Nanobody substitutions against a DUF6922 domain-containing protein

The starting design is a nanobody with no reliably modelled position on its target, a DUF6922 domain-containing protein from Saprospirales. All structures and binding outcomes here are computer predictions, not measurements.

Target sequence: MTAKQQVPSIRRHLLWEYNWDDIDFSRLATVVIERVIERGNADEWQEIVNFYGIDKILAVANKSTRLDKKHKKFTPLYLQSGFIHDPQRSGHYPS

Starting nanobody: QVQLQESGGGLVQPGGSLRLSCAASGTLDDNSWMGWYRQAPGKERELVASILEEKFFLYAESVEGRFTISRDNVKNTLYLQMNSLKPEDTAMYYCRDGPNDSWGQGTQVTVSS

The two are predicted to dock like this:
Amino acid sequence: MTAKQQVPSIRRHLLWEYNWDDIDFSRLATVVIERVIERGNADEWQEIVNFYGIDKILAVANKSTRLDKKHKKFTPLYLQSGFIHDPQRSGHYPS
Amino acid sequence: QVQLQESGGGLVQPGGSLRLSCAASGTLDDNSWMGWYRQAPGKERELVASILEEKFFLYAESVEGRFTISRDNVKNTLYLQMNSLKPEDTAMYYCRDGPNDSWGQGTQVTVSS
């Protein structure tokens, strides 16, 4: 029950160089966020929003020396687009 | 105000292809995300694909590699090319413009042998 709420559900191959059982997603936040921004699918984007929050993702993208300009540009636009549900904001999809 | 109209749905055999179109009337923001959602009977509406400008794309895992989203800002039209269709893809497909929170009326896709 509680373990499922504490880890994002993302494909293991995004973190291929890490031992999956040893991953601390809180401490590895920068790497996880960058990999989902670069290679993640829409479900994985939602997973990291649920786990890290929009502000953390924006901070990582802004400070990243590994993300290219295109990824840095689209990240804030996607997070504010309405396609991502922010669980700390009770978003309601339109009727 | 933006109005959206989907077309291109239909009945197709498994493995077949369809191209959906979404025509927008009104002004679209070039820096806005647009996308496709689908809703199968008895299920919640789910995101299928989204696009920013004509070059940034995100796909649901279930359609990745089979569907391609594209957008023609001159024609104000959003497209979804659906290849290798499966019965699981059967749903009503809706176009969405994120910034205006606008939805189309939907177009039905039915994949049946």

Residues are numbered sequentially along each chain, not by an antibody scheme. Every substitution is in the nanobody, and each variant is made from and compared with the working design, the best one so far.

1. Problem: Can F56L with Y59H be regarded as beneficial for engaging the target? Solution: No, the pair is predicted to be detrimental. In CDR2, one aromatic ring becomes an aliphatic branch and another becomes a smaller, more polar ring. Neither design docks convincingly, so no contacts explain the decline. The starting design remains the working design.

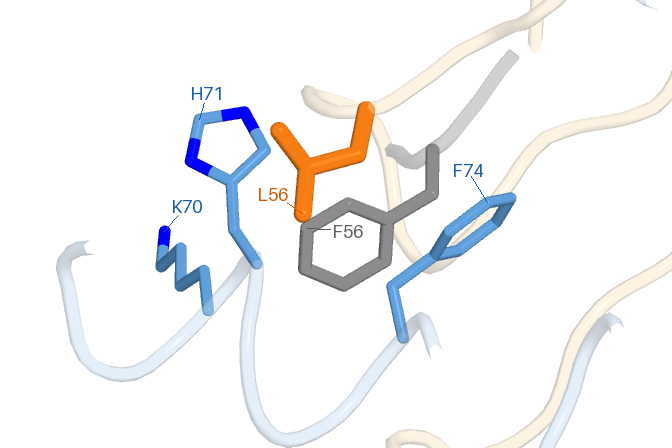
F56L near target K70, H71 and F74, with the old side chain gray, the new one orange and target residues blue. Dashes in these pictures mark polar contacts in a single prediction; some don't hold up in repeat predictions, and the text doesn't count them.

2. Problem: For binding, is the variant with M34L, Y59L and P99R an upgrade or a downgrade? Solution: A predicted downgrade. Leucines enter CDR1 and CDR2, and a long, positive side chain replaces a rigid proline in CDR3. The nanobody's placement stays uncertain and the three effects cannot be separated. None is kept.

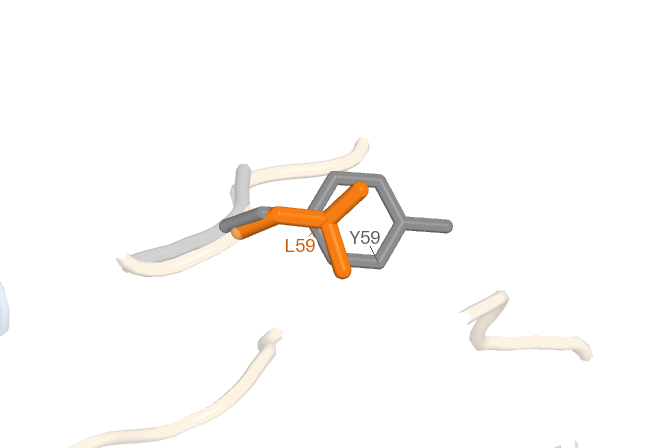
Y59L, with the old binder laid onto the new pose and no target residue near enough to draw.

3. Problem: Is it true that S50T, F56E and D101N would leave binding unaffected? Solution: No, binding is predicted to drop. CDR2 gains a methyl group and trades a hydrophobic ring for an acid, while CDR3 loses a negative charge. With no trustworthy interface to inspect, the cause is unknown, and the variant is set aside.

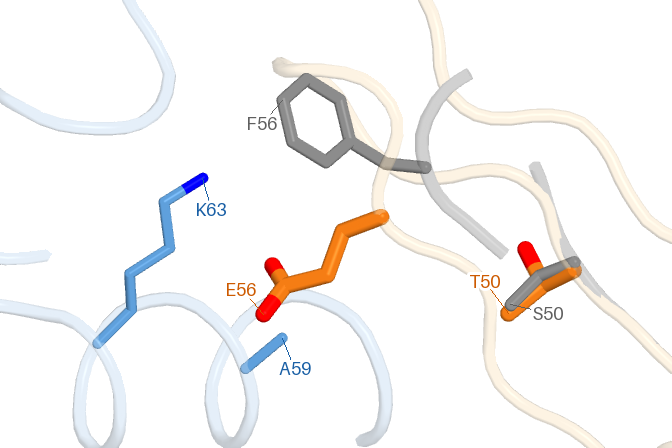
F56E and S50T near target A59 and K63, with the old binder laid onto the new pose.

4. Problem: Is binding better after P99R alone, or not? Solution: It is predicted to be worse. Arginine frees the CDR3 backbone from proline's ring and adds a charge. Either could matter, but the placement is too uncertain to say which. P99 stays.

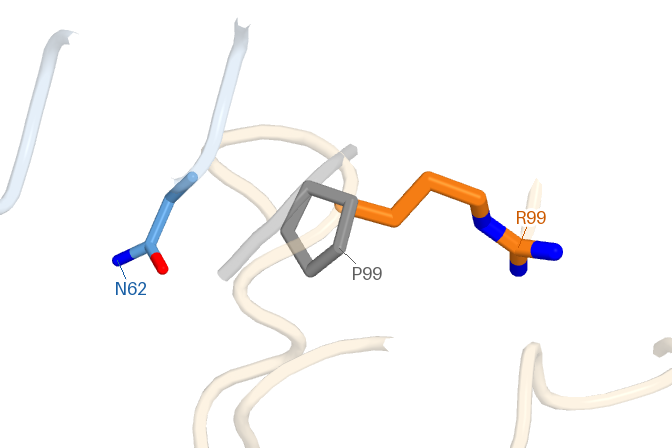
P99R near target N62, with the old binder laid onto the new pose.

5. Problem: Should I prioritize W33F, L58Q and G98F when choosing which binders to make? Solution: No, predicted binding falls. The CDR1 ring shrinks, a greasy CDR2 side chain turns polar, and a bulky ring replaces a CDR3 glycine. No dependable binding mode emerges to explain the result, and the working design is unchanged.

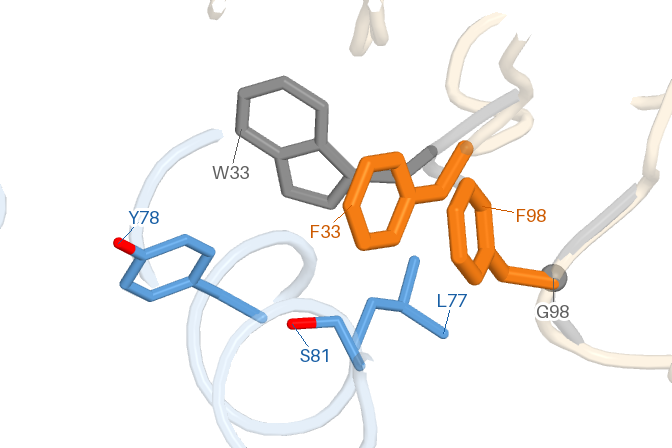
W33F and G98F near target L77, Y78 and S81, with the old binder laid onto the new pose.

6. Problem: Can E53Q with G98P be regarded as beneficial for engaging the target? Solution: No, the computed effect is detrimental. E53Q neutralizes a CDR2 acid, and G98P stiffens a flexible point in CDR3. The docking is again unresolved, so contacts offer no reason. Both are discarded.

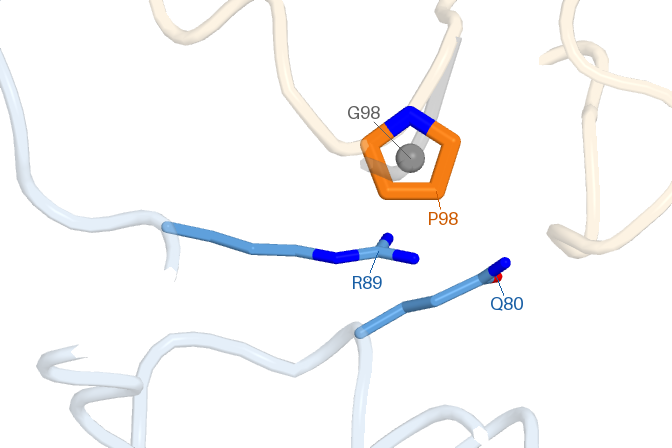
G98P near target Q80 and R89, with the old binder laid onto the new pose.

7. Problem: For binding, is the variant with W33I, M34L and L52W an upgrade or a downgrade? Solution: A large predicted upgrade, and the nanobody now has a well-defined position. In CDR1, I33 nestles against target F74, L77, Y78 and F83, while L34 only grazes target F83. In CDR2, W52 lies against K70, K73, F74 and L77 on a target helix. A compact isoleucine plausibly suits the hydrophobic cluster, and a broad tryptophan can cover both greasy residues and the hydrocarbon stems of lysines. The credit belongs to the set, and all three enter the working design.

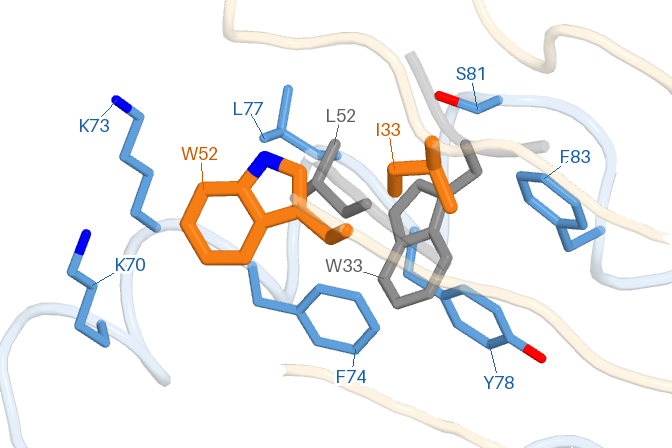
W33I and L52W with target K70, K73, F74, L77, Y78, S81 and F83.

8. Problem: Is it true that R96I would leave binding unaffected? Solution: No, predicted binding drops. At the base of CDR3, R96 hydrogen-bonds to the backbone of target loop residues S81 and G82 and rests against G82. Isoleucine gives this up and leans on target F83, while nanobody Y37 gains a hydrogen bond to the target's G82 backbone. The contacts alone do not show why this exchange is unfavorable. R96 is retained.

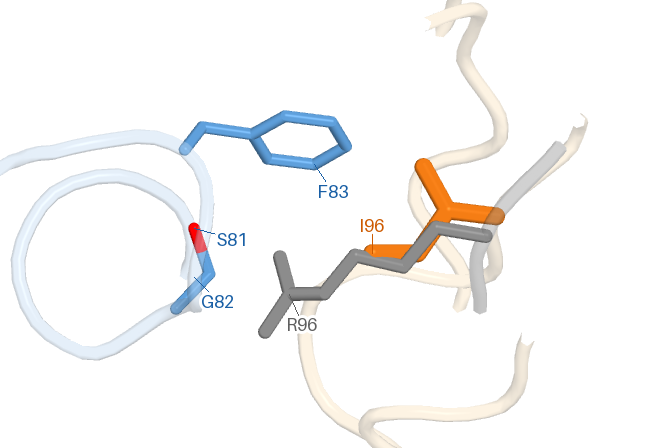
R96I with target S81, G82 and F83.

9. Problem: Is binding better after W52D, or not? Solution: It is predicted to be far worse. The tryptophan covers target K70, K73, F74 and L77, and with aspartate the nanobody no longer docks reliably. An acid might seem a good partner for lysines, but this patch appears to need broad nonpolar cover that a short, charged group cannot supply. W52 stays.

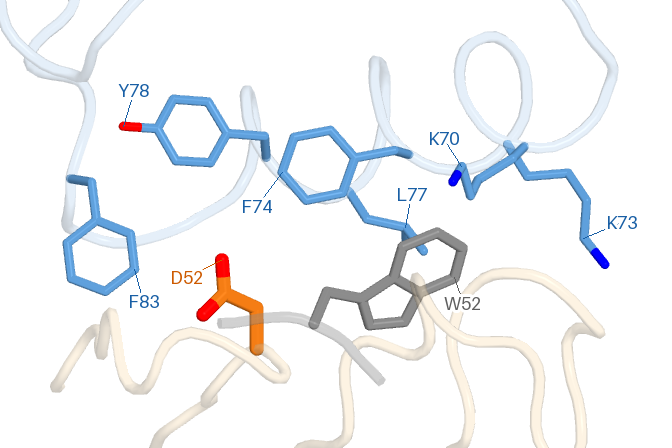
W52D with target K70, K73, F74, L77, Y78 and F83.

10. Problem: Should I prioritize G35S, R96H and G98T? Solution: No, predicted binding falls sharply. Position 35 in CDR1 only brushes target F83, as glycine or serine. H96 loses arginine's hydrogen bonds to the target loop and finds no lasting partner. T98 presses on target S81 and F83, which glycine merely skims, and nanobody P99 loses contact with target S81. Lost bonds and crowding could both contribute. None is adopted.

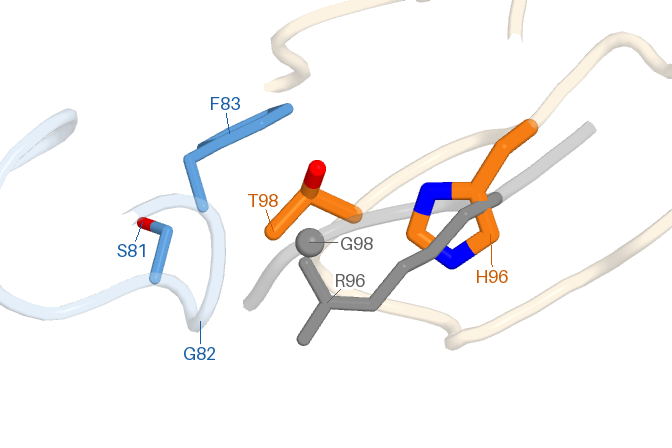
R96H and G98T with target S81, G82 and F83.

11. Problem: Can W52F with P99K be regarded as beneficial for engaging the target? Solution: No, it is predicted to be detrimental. F52 still meets target K73, F74 and L77 but no longer reaches K70, and K99 gives up proline's contact with target S81. Nanobody N31 and E53 gain a hydrogen bond and a salt bridge, respectively, to target K73, and nanobody L47 meets target Y78. However, N31 leaves target L77 and nanobody S50 leaves target F83. The gains apparently do not repay the lost packing, though neither substitution can be blamed alone. Both are dropped.

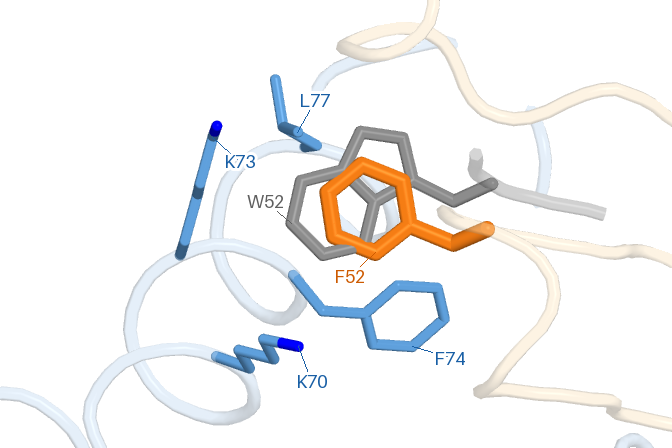
W52F with target K70, K73, F74 and L77.

12. Problem: For binding, is the G98Q variant an upgrade or a downgrade? Solution: A large predicted downgrade. Glutamine makes fuller contact with target S81 and F83 than glycine does, yet nanobody R96 loses its hydrogen bond to the target's S81 backbone and nanobody P99 comes away from that serine. As with threonine, a side chain here seems to disturb how its CDR3 neighbors fit, whether through bulk or lost flexibility. G98 stays.

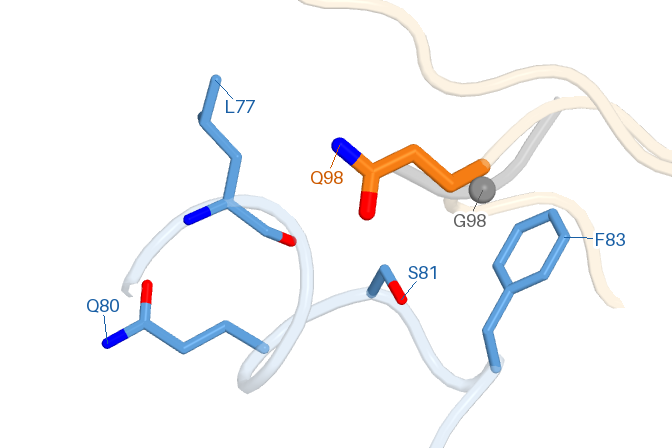
G98Q with target L77, Q80, S81 and F83.

13. Problem: Is it true that I33P and L58S would leave binding unaffected? Solution: No, binding is expected to drop steeply. I33 sits against target F74, L77, Y78 and F83, and L58 in CDR2 against target N41, A42, W45, F74 and Y78. Proline may distort CDR1, and serine is probably too small and polar for such aromatic surroundings. With both present, the defined pose is lost. The working design stands.

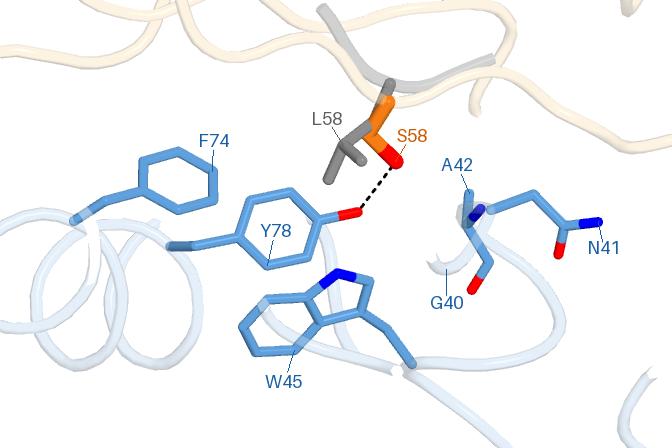
L58S with target G40, N41, A42, W45, F74 and Y78.

14. Problem: Is binding better after R96V, or not? Solution: Better, according to the prediction. Valine gives up arginine's hydrogen bonds to the backbone of target S81 and G82 and settles against target F83, while nanobody Y37 bonds to the target's G82 backbone. Isoleucine makes the same exchange with the opposite outcome, so the contacts do not explain the difference. Valine, one carbon smaller, may simply fit better. R96V joins the working design.

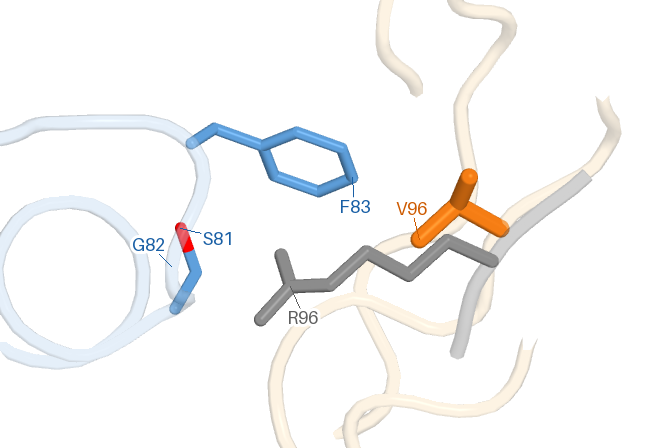
R96V with target S81, G82 and F83.

15. Problem: Should I prioritize D30E with Y59L? Solution: Yes, predicted binding rises. Neither acid at CDR1 position 30 touches the target consistently. Position 59 keeps its backbone-to-backbone hydrogen bond with target A42, a bond that needs no particular side chain. Nanobody framework residue E64 now meets target N41, while nanobody L58 leaves it. These shifts do not clearly explain the gain. Y59L also appears in variant 2, but with different companions and no established interface. Both substitutions are carried forward.

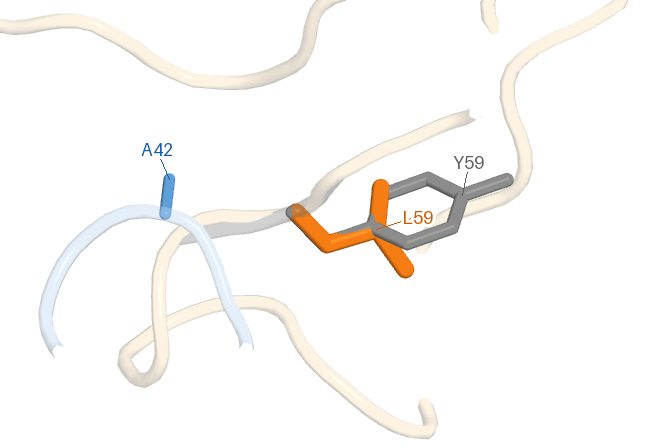
Y59L with target A42.

16. Problem: Can F56D with L58N be regarded as beneficial for engaging the target? Solution: No, it is predicted to be highly detrimental. In CDR2, F56 rests on target K70, H71 and F74, and L58 on target A42, W45, F74 and Y78. With small polar groups at both positions, the nanobody has no reliable placement. Stripping hydrophobic cover from around target F74 is a likely cause, though each substitution's share is unknown. Neither is kept.

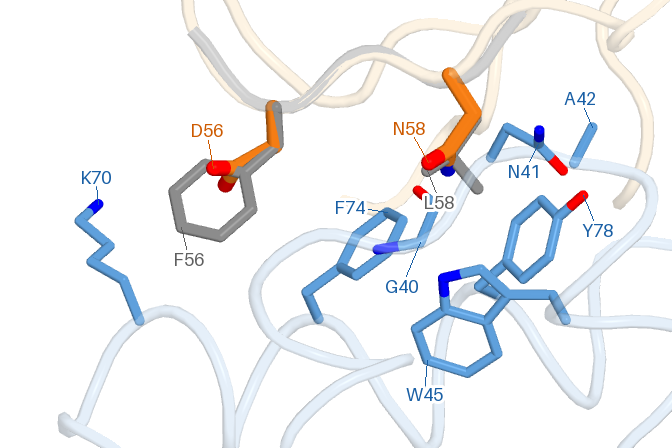
L58N and F56D with target G40, N41, A42, W45, K70, F74 and Y78, the variant laid onto the earlier design's pose.

17. Problem: For binding, is the variant with N31D, N100T and D101N an upgrade or a downgrade? Solution: Neither; the prediction is a sideways move. In CDR1, D31 keeps asparagine's contact with target L77 and adds a salt bridge to target K73. CDR3 positions 100 and 101 make no persistent contact before or after, and target S81 exchanges nanobody P99 for I33 as a partner. The salt bridge may be worth little, or be offset by the other changes. The working design is retained.

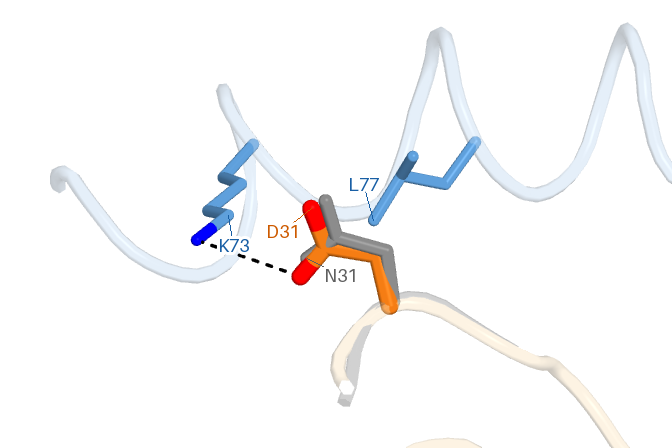
N31D with target K73 and L77.

The best design overall is variant 15, which carries D30E, W33I, M34L, L52W, Y59L and R96V and is predicted to bind far better than the start.

Final nanobody: QVQLQESGGGLVQPGGSLRLSCAASGTLDENSILGWYRQAPGKERELVASIWEEKFFLLAESVEGRFTISRDNVKNTLYLQMNSLKPEDTAMYYCVDGPNDSWGQGTQVTVSS

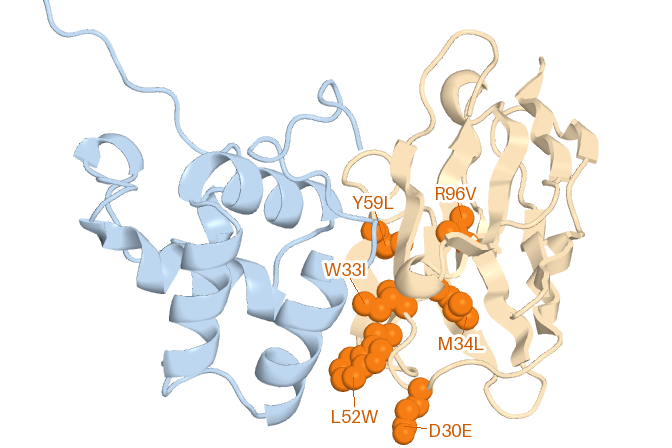
The whole final complex, with the target pale blue, the binder pale orange and side chains that differ from the start as orange spheres.

The predictions favor hydrophobic cover for the target's helical F74, L77 and Y78 and its loop residue F83. The nanobody supplies this with a compact branched side chain at 33, a broad tryptophan at 52, an aromatic ring at 56 and a leucine at 58. Of these, only position 52 is varied alone, so the evidence for the others comes from combinations.

At the target's S81 to F83 loop, the predictions favor small residues: valine at nanobody position 96, ahead of arginine and isoleucine, and glycine at 98. Nanobody P99 touches target S81, nanobody Y37, L47 and S50 surround target F83, and Y37 hydrogen-bonds to the target's G82 backbone.

Polar contacts complete the modelled interface, although their individual worth is untested. Nanobody E53 forms a salt bridge with target K70, nanobody E64 pairs with target R11 and N41, and the backbone of nanobody L59 bonds to target A42. Nanobody E61 makes a backbone hydrogen bond to target D43, despite bringing like charges close together.

The predictions argue against an acid at nanobody position 52, added bulk at 98, and combinations that put proline at 33 or small polar residues at 56 and 58. They also give no sign that extra salt bridges to target K73 can substitute for a well-fitted hydrophobic surface.